The starting design is a 120-residue nanobody that sits against a largely helical face of Cmr5, a CRISPR type III-B/RAMP module-associated protein from Cyanophyceae.

Target sequence: MPWQAYALDEKARKLVKDALNGDKNIREPSKQAFKEAYKMRATVAYGLERFWGEAKRHEDSPALAKYWKATWDVLVETLEKAEVKLPKHNNVAAMADELWKLPREDQQIALAVLTQLCDCMVWWTQRYKNDAK

Starting nanobody: QVQLQESGGGLVQPGGSLRLSCAASGSISRVIMMGWYRQTPGNQRELVATINPNGFAMYADSLKGRFTISRENAENTVYLQMNSLKPEDTAIYYCKYIEYLRDGDADDYWGQGTQVTVSS

Here is the predicted structure of the unmutated complex.
């Protein structure tokens, strides 16, 4: 399986574990991290731009913004191994334009990888949610 | 609302096989995970296997490839094929679905459980 060659399961485990250890100033950060993994999995249906933009939406919650950005960064790193290069911008309009300019097959590969990464993250969320109870 | 019914449990000898079924009624369009857990007396429920809407399956490491989760597209049914069963696999097996709502909220749906007993 091509996605196992990119260690998505191991990367997903680290992403979820780091989110569960989040900002000490946020009451019950592990509970919010559980919700965000589900939201990430649901958000892949709306495409790369929507997913990337969620970190911006969470500016008032640095731990959540960090979780979304760390997940995106794993996608970028993984896609580099598949020779798919995602754009890098801080500006929302510029990022949207560049993502739309990607070749269709690159967009499809990126979404497939992101979806599988998020599926692995749901698995580890369920695993750690069960252990935390 | 999603309602889940497990079936296929029973008594089996070590080395035997069982196939568990989890039939879902109601809409599953917002389901983001389908899976199996098991529970022994005095312990928390243990995650066994999941299958996601795209057919991607994951398994607990302790199963050593003995179990296979699958789904039937037309029947809203998820299966757990259990091979090379050991006494340690004796447990109540529950299916679980996660339905995503919005803004990170999700509902967990559990079946009532089906007993698997591996004993000579």
């Amino acid at each position: 399986m091509p996605w196992q060659a990119y260690a998505l399961d191991e990367k997903a485990r680290k992403l979820v574990k780091d989110a569960l250890n989040g900002d000490k100033n946020i009451r019950e950060p592990s509970k919010q991290a559980f919700k965000e993994a589900y939201k990430m999995r649901a958000t892949v249906a709306y495409g790369l731009e929507r997913f990337w933009g969620e970190a911006k939406r969470h500016e008032d919650s640095p731990a959540l913004a960090k979780y979304w950005k760390a997940t995106w960064d794993v996608l970028v790193e993984t896609l580099e191994k598949a020779e798919v290069k995602l754009p890098k911008h801080n500006n929302v309009a510029a990022m949207a334009d560049e993502l739309w300019k990607l070749p269709r097959e690159d967009q499809q590969i990126a979404l497939a990888v992101l979806t599988q990464l998020c599926d692995c993250m749901v698995w580890w969320t369920q695993r750690y949610k069960n252990d935390a109870k | 609302q999603v309602q889940l019914q497990e079936s296929g449990g029973g008594l089996v000898q070590p080395g035997g096989s069982l196939r568990l079924s989890c039939a879902a009624s109601g809409s599953i369009s917002r389901v983001i995970m389908m899976g199996w857990y098991r529970q022994t007396p005095g312990n928390q429920r243990e995650l066994v296997a999941t299958i996601n809407p795209n057919g991607f399956a994951m398994y607990a490491d302790s199963l050593k490839g003995r179990f296979t989760i699958s789904r039937e597209n037309a029947e809203n049914t998820v299966y757990l094929q259990m091979n090379s069963l050991k006494p340690e696999d004796t447990a109540i097996y529950y299916c679980k679905y996660i339905e995503y709502l919005r803004d990170g909220d999700a509902d967990d749906y559990w079946g009532q459980g089906t007993q698997v007993t591996v004993s000579s």

Every structure and binding effect here comes from computation, not measurement. Numbering runs sequentially along each chain rather than following an antibody scheme.

The binder's Ile32 in CDR1 and Ile98, Tyr100 and Ala106 in CDR3 gather around target Tyr38, while CDR2 covers target Asp119, Cys120 and Trp123. Binder Tyr37 and Lys96 hydrogen-bond to target Gln126, and binder Asp105 and Asp108 form salt bridges with target Lys35 and Lys129, respectively. Each variant is compared with the parent sequence, meaning the best design so far.

## Variant 1: T50S

With T50S, the binder is predicted to grip the target better. This CDR2 position rests against target Trp123 before and after. Serine keeps the hydroxyl and drops a methyl group, which may let the indole ring settle more comfortably. The swap is carried forward.

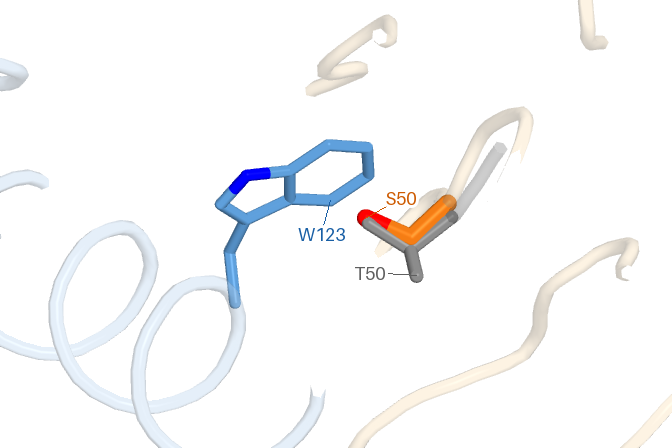
T50S is shown beside target Trp123, with the old side chain gray, the new one orange and the target blue. Throughout, dashed lines are the polar contacts of just the one model drawn; the text counts only contacts that most of the models share.

## Variant 2: I98L

I98L makes the nanobody bind far better in the prediction. In the parent sequence, CDR3 Ile98 leans on target Gln126, whereas leucine lies against target Tyr38. Moving the branch point away from the backbone probably gives a better hydrophobic fit to the ring. Leu98 joins the parent sequence.

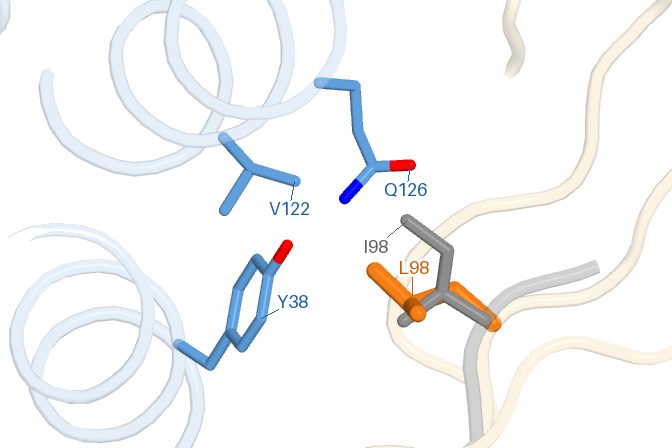
I98L is shown with target Tyr38, Val122 and Gln126.

## Variant 3: Y100I+R102N

For Y100I+R102N, computed binding is lower. In CDR3, isoleucine still meets target Tyr38, Lys39 and Ala42, as tyrosine did, and position 102 has no lasting contact either way. Binder Leu98 also reaches target Gln126. These contacts do not explain the decline, and the pair is dropped.

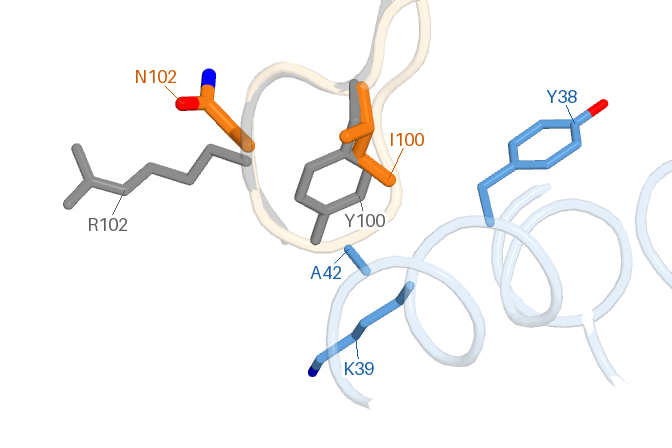
Y100I+R102N is shown with target Tyr38, Lys39 and Ala42.

## Variant 4: R102N

Against the parent sequence, R102N alone keeps predicted affinity near baseline. Neither side chain engages the target steadily, and the swap is not kept. This points to Y100I as the likely cost in the previous pair, perhaps because isoleucine covers less surface than an aromatic ring.

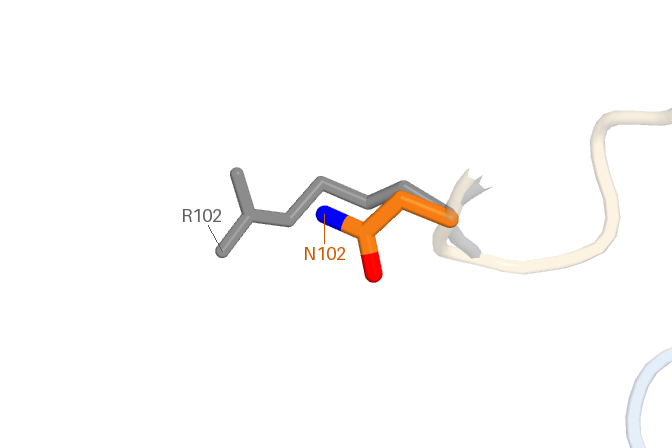
R102N is shown, with no target residue close enough to draw.

## Variant 5: I32L+Y100L

I32L+Y100L renders the modelled binder less potent. In CDR1, Leu32 keeps target Tyr38 and Arg41 and adds Val122, while binder Leu98 gains target Gln126. Binder Leu100, however, loses target Tyr38 and Lys39, retaining only Ala42. Removing the ring is again a plausible cost, though the swaps are not separated. Neither is kept.

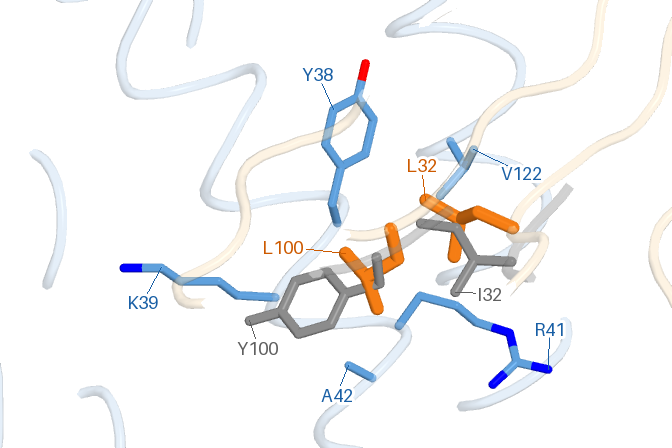
I32L+Y100L is shown with target Tyr38, Lys39, Arg41, Ala42 and Val122.

## Variant 6: F56G+G104R

Following F56G+G104R, the target is expected to be bound less well. Glycine removes the contacts that CDR2 Phe56 makes with target Gln116, Asp119 and Cys120. In CDR3, Gly104 only grazes target Lys35, Tyr38 and Lys39, whereas arginine lies along target Lys35, Glu36 and Leu64 and forms a salt bridge with Glu36. Binder Pro53 and Met58 also gain contact with target Arg41 and Asp119, respectively. The lost ring may outweigh these gains, or replacing Gly104 may itself be costly. The pair is dropped.

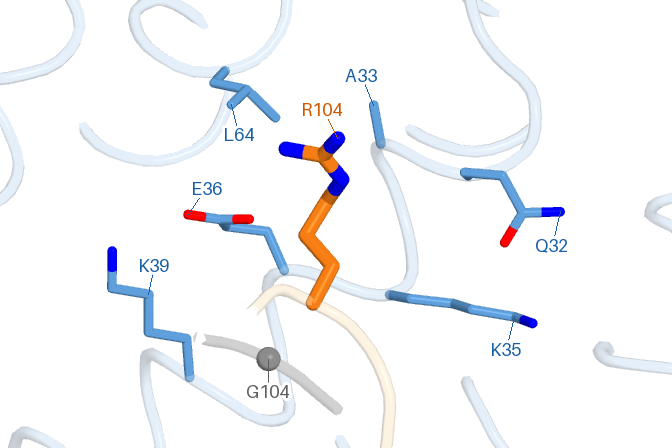
G104R is shown with nearby target residues, including Lys35, Glu36 and Leu64.

## Variant 7: N52R

With N52R, the predicted grip is far worse. CDR2 Asn52 sits against target Asp119 and hydrogen-bonds to it, but the arginine variant cannot be placed reliably, so any explanation is tentative. Despite its complementary charge, arginine may be too long for the site or be repelled by nearby target Arg41. The parent sequence stands.

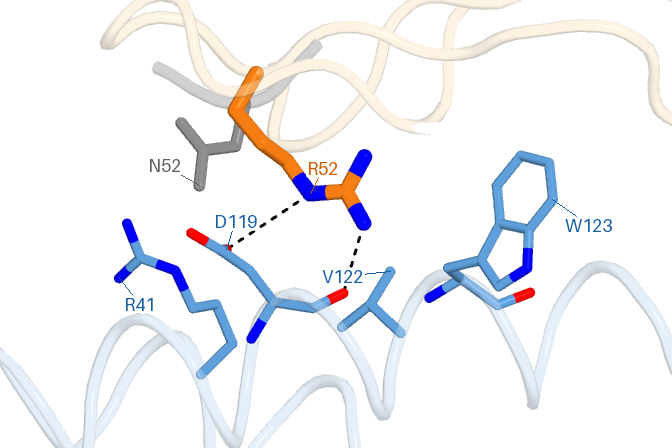
N52R is shown with target Arg41, Asp119, Val122 and Trp123.

## Variant 8: G104A

G104A makes the nanobody bind worse in the model. Alanine finds no steady contact where glycine brushed the target, and neighbouring binder Asp105 loses its salt bridge to target Lys35. Glycine may permit a CDR3 backbone shape that even a methyl group disturbs. The swap is discarded.

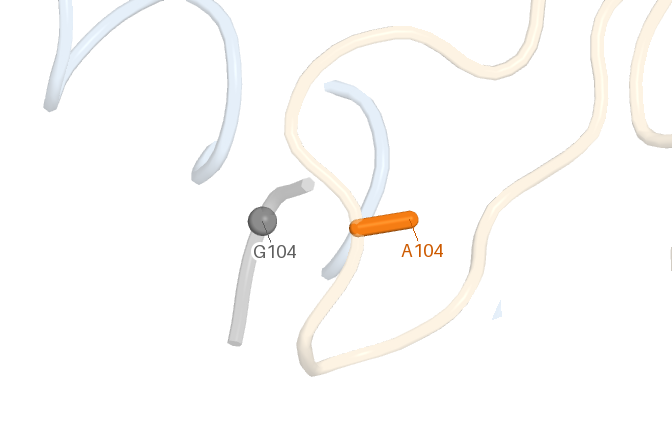
G104A is shown with the old binder laid onto the new pose and no target residue near enough to draw.

## Variant 9: G104L

For G104L, predicted binding is far lower. Leucine gives up glycine's light touch without finding a partner, although binder Met58 gains target Asp119. Every variant replacing Gly104, with arginine, alanine or leucine, fares worse, which suggests that the loop needs glycine's backbone freedom. Gly104 stays.

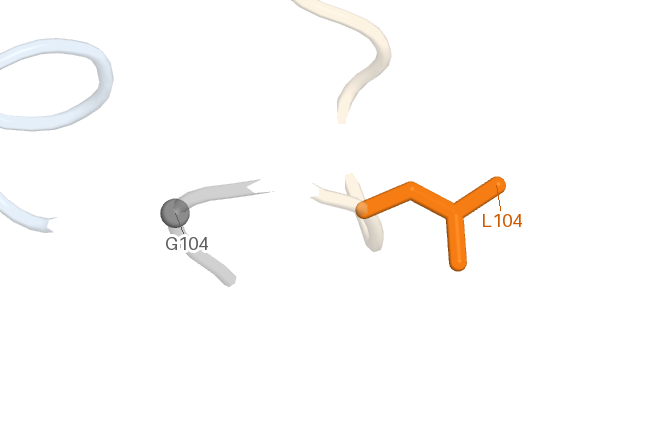
G104L is shown with the old binder overlaid on the new pose and no target residue within drawing range.

## Variant 10: Y59G

Relative to the parent sequence, Y59G lowers computed affinity. This CDR2 position only skims target Trp123 in either form, so the contacts offer no explanation. Tyrosine may instead support the binder's local structure, which glycine would loosen. Tyr59 is retained.

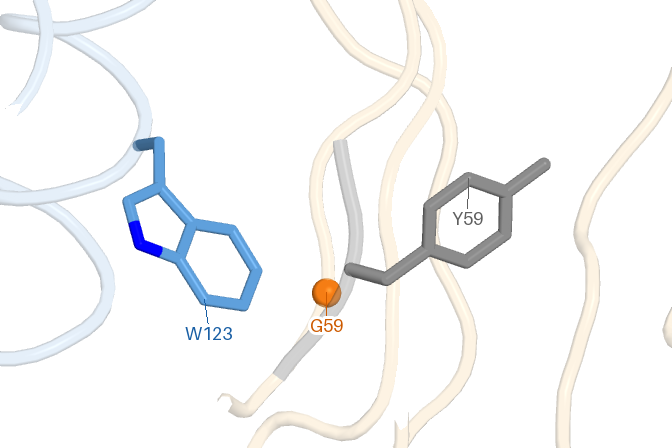
Y59G is shown with target Trp123.

## Variant 11: D108E

D108E leaves the binder's predicted potency about the same. Both acids form a salt bridge from CDR3 to target Lys129, whose flexible side chain probably accommodates the extra methylene. The parent sequence keeps Asp108.

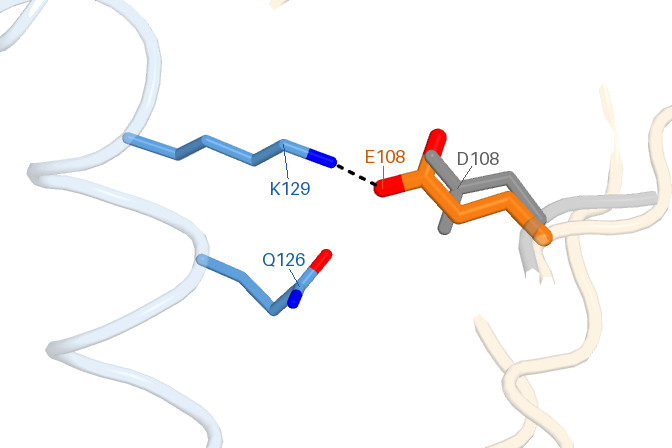
D108E is shown with target Gln126 and Lys129.

## Variant 12: S29F+N52S

Following S29F+N52S, the target is expected to be bound better. CDR1 position 29 has no stable contact before or after, and binder Ser52 preserves asparagine's hydrogen bond and close fit to target Asp119. Binder Pro53 now rests on target Arg41, and binder Asn54 hydrogen-bonds to that arginine. Farther away, framework Gln44 settles against target Lys133, while binder Asp108 loses its bridge to target Lys129. The smaller serine may let CDR2 sit closer, but neither swap can be credited alone. Both are carried forward.

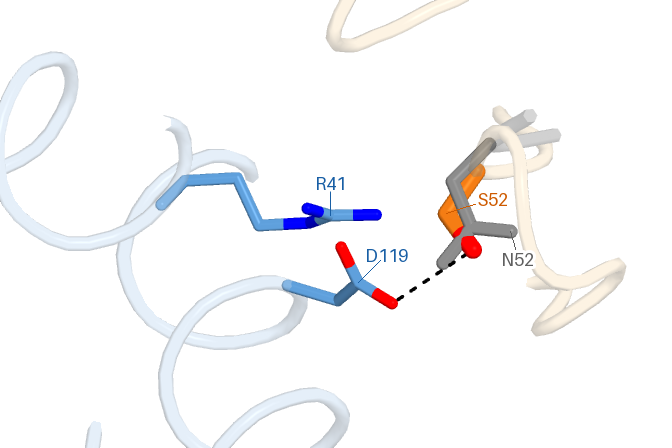
N52S is shown with target Arg41 and Asp119.

## Variant 13: I32Y+L98I

With I32Y+L98I, the modelled grip is far worse. Binder Tyr32 loses isoleucine's hold on target Tyr38 and Arg41, and binder position 98 shifts from target Tyr38 back to Gln126. Contacts rearrange elsewhere too: binder Ser52 loses its hydrogen bond to target Asp119, and binder Met33 trades target Gln126 for Asp119. Undoing I98L probably contributes, and tyrosine may be too bulky at 32, but their shares are unknown. Both swaps are dropped.

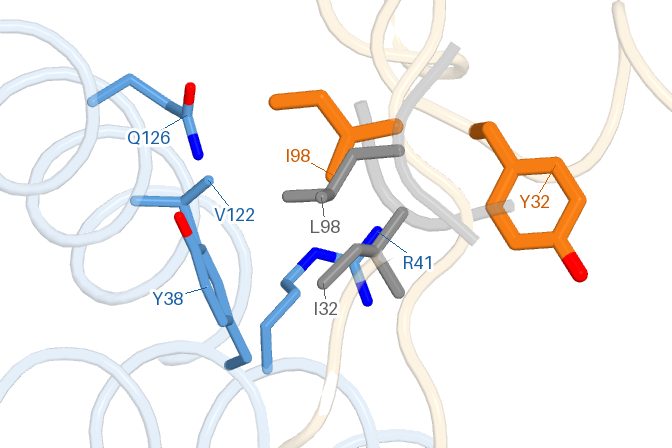
I32Y+L98I is shown with target Tyr38, Arg41, Val122 and Gln126.

## Variant 14: R102N

R102N, now on the parent sequence carrying Phe29 and Ser52, makes no clear difference to predicted binding. This CDR3 position again lacks a steady partner with either residue, so its charge seems to matter little. Arg102 stays.

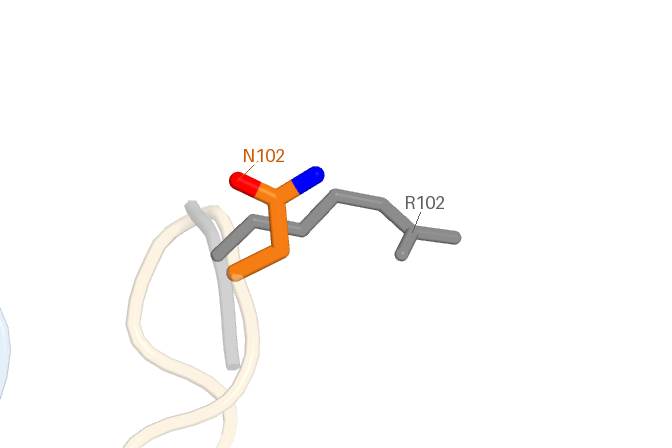
R102N is shown, with no target residue near enough to include.

## Variant 15: D108E

For D108E on this parent sequence, computed binding is steady. Binder Asp108 now only brushes target Gln126 and Lys129, and the longer glutamate restores the salt bridge to Lys129. The cost of shedding water and ordering the side chains may cancel the attraction. The swap is not adopted.

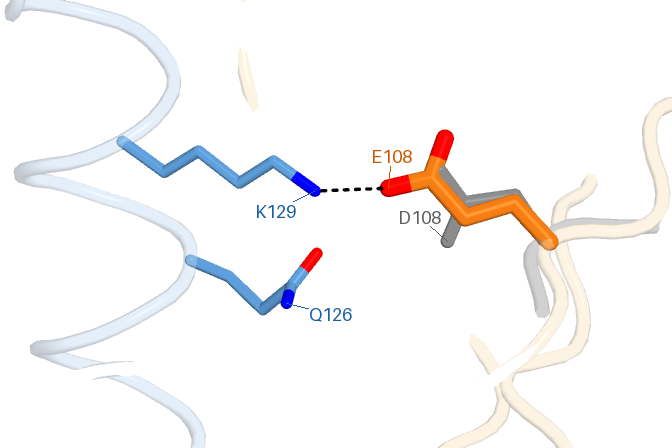
D108E is shown beside target Gln126 and Lys129.

## Variant 16: L98Y

Compared with the parent sequence, L98Y sharply lowers predicted affinity. Binder Leu98 rests on target Tyr38, whereas tyrosine makes only glancing contact with target Tyr38 and Gln126. Together with the isoleucine results, this suggests a site that selects for leucine's shape rather than for bulk or hydrophobicity alone. Leu98 stays.

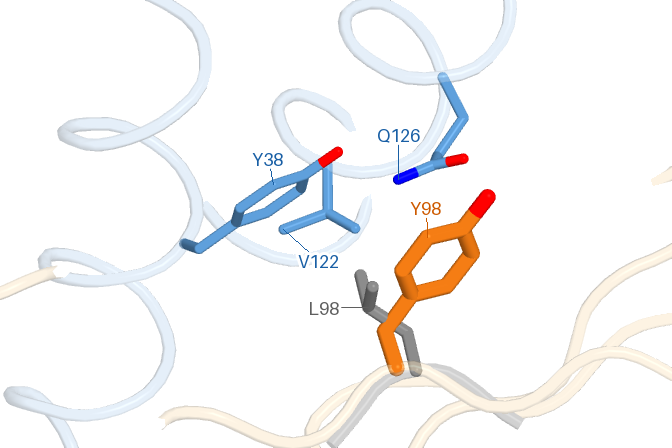
L98Y is shown with target Tyr38, Val122 and Gln126.

## The resulting design and what Cmr5 wants

The best design carries S29F+T50S+N52S+I98L. It is predicted to bind far better than the starting nanobody, and its interface is modelled with confidence.

Final nanobody: QVQLQESGGGLVQPGGSLRLSCAASGSIFRVIMMGWYRQTPGNQRELVASISPNGFAMYADSLKGRFTISRENAENTVYLQMNSLKPEDTAIYYCKYLEYLRDGDADDYWGQGTQVTVSS

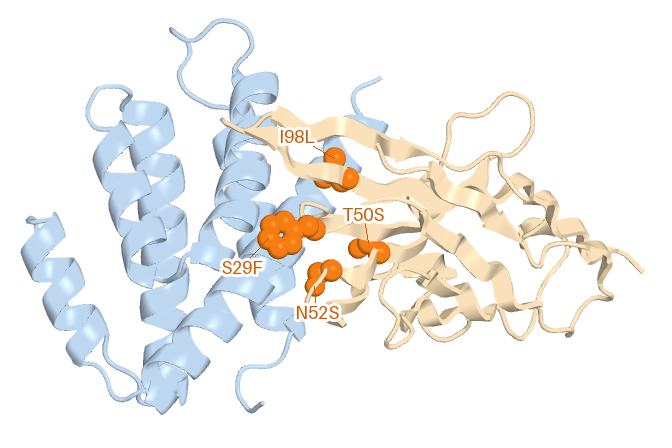
The whole final complex is shown with the target pale blue, the binder pale orange and the side chains that differ from the start as orange spheres.

The predictions favor a closely fitted hydrophobic cluster around target Tyr38. Leucine at binder position 98 has the clearest support, alongside Ile32 and the ring of Tyr100. Facing target Trp123 and Asp119, they favor small polar side chains: serine at binder position 50 and a short hydrogen-bonding residue at 52, although Ser52 is tested only together with Phe29.

The favored design also keeps binder Phe56 over target Gln116, Asp119 and Cys120, along with binder Tyr59 and Gly104, which may hold the loops in shape. The hydrogen bonds from binder Tyr37 and Lys96 to target Gln126 and the salt bridge from binder Asp105 to target Lys35 persist, but no swap tests them directly.

The predictions argue against arginine at binder position 52, isoleucine or tyrosine at 98, glycine at 59 and adding a side chain at 104. Paired swaps also cast doubt on aliphatic residues at 100, tyrosine at 32 and glycine at 56. R102N and D108E are tolerated without benefit, and across these variants predicted binding appears to gain more from side-chain fit than from added salt bridges.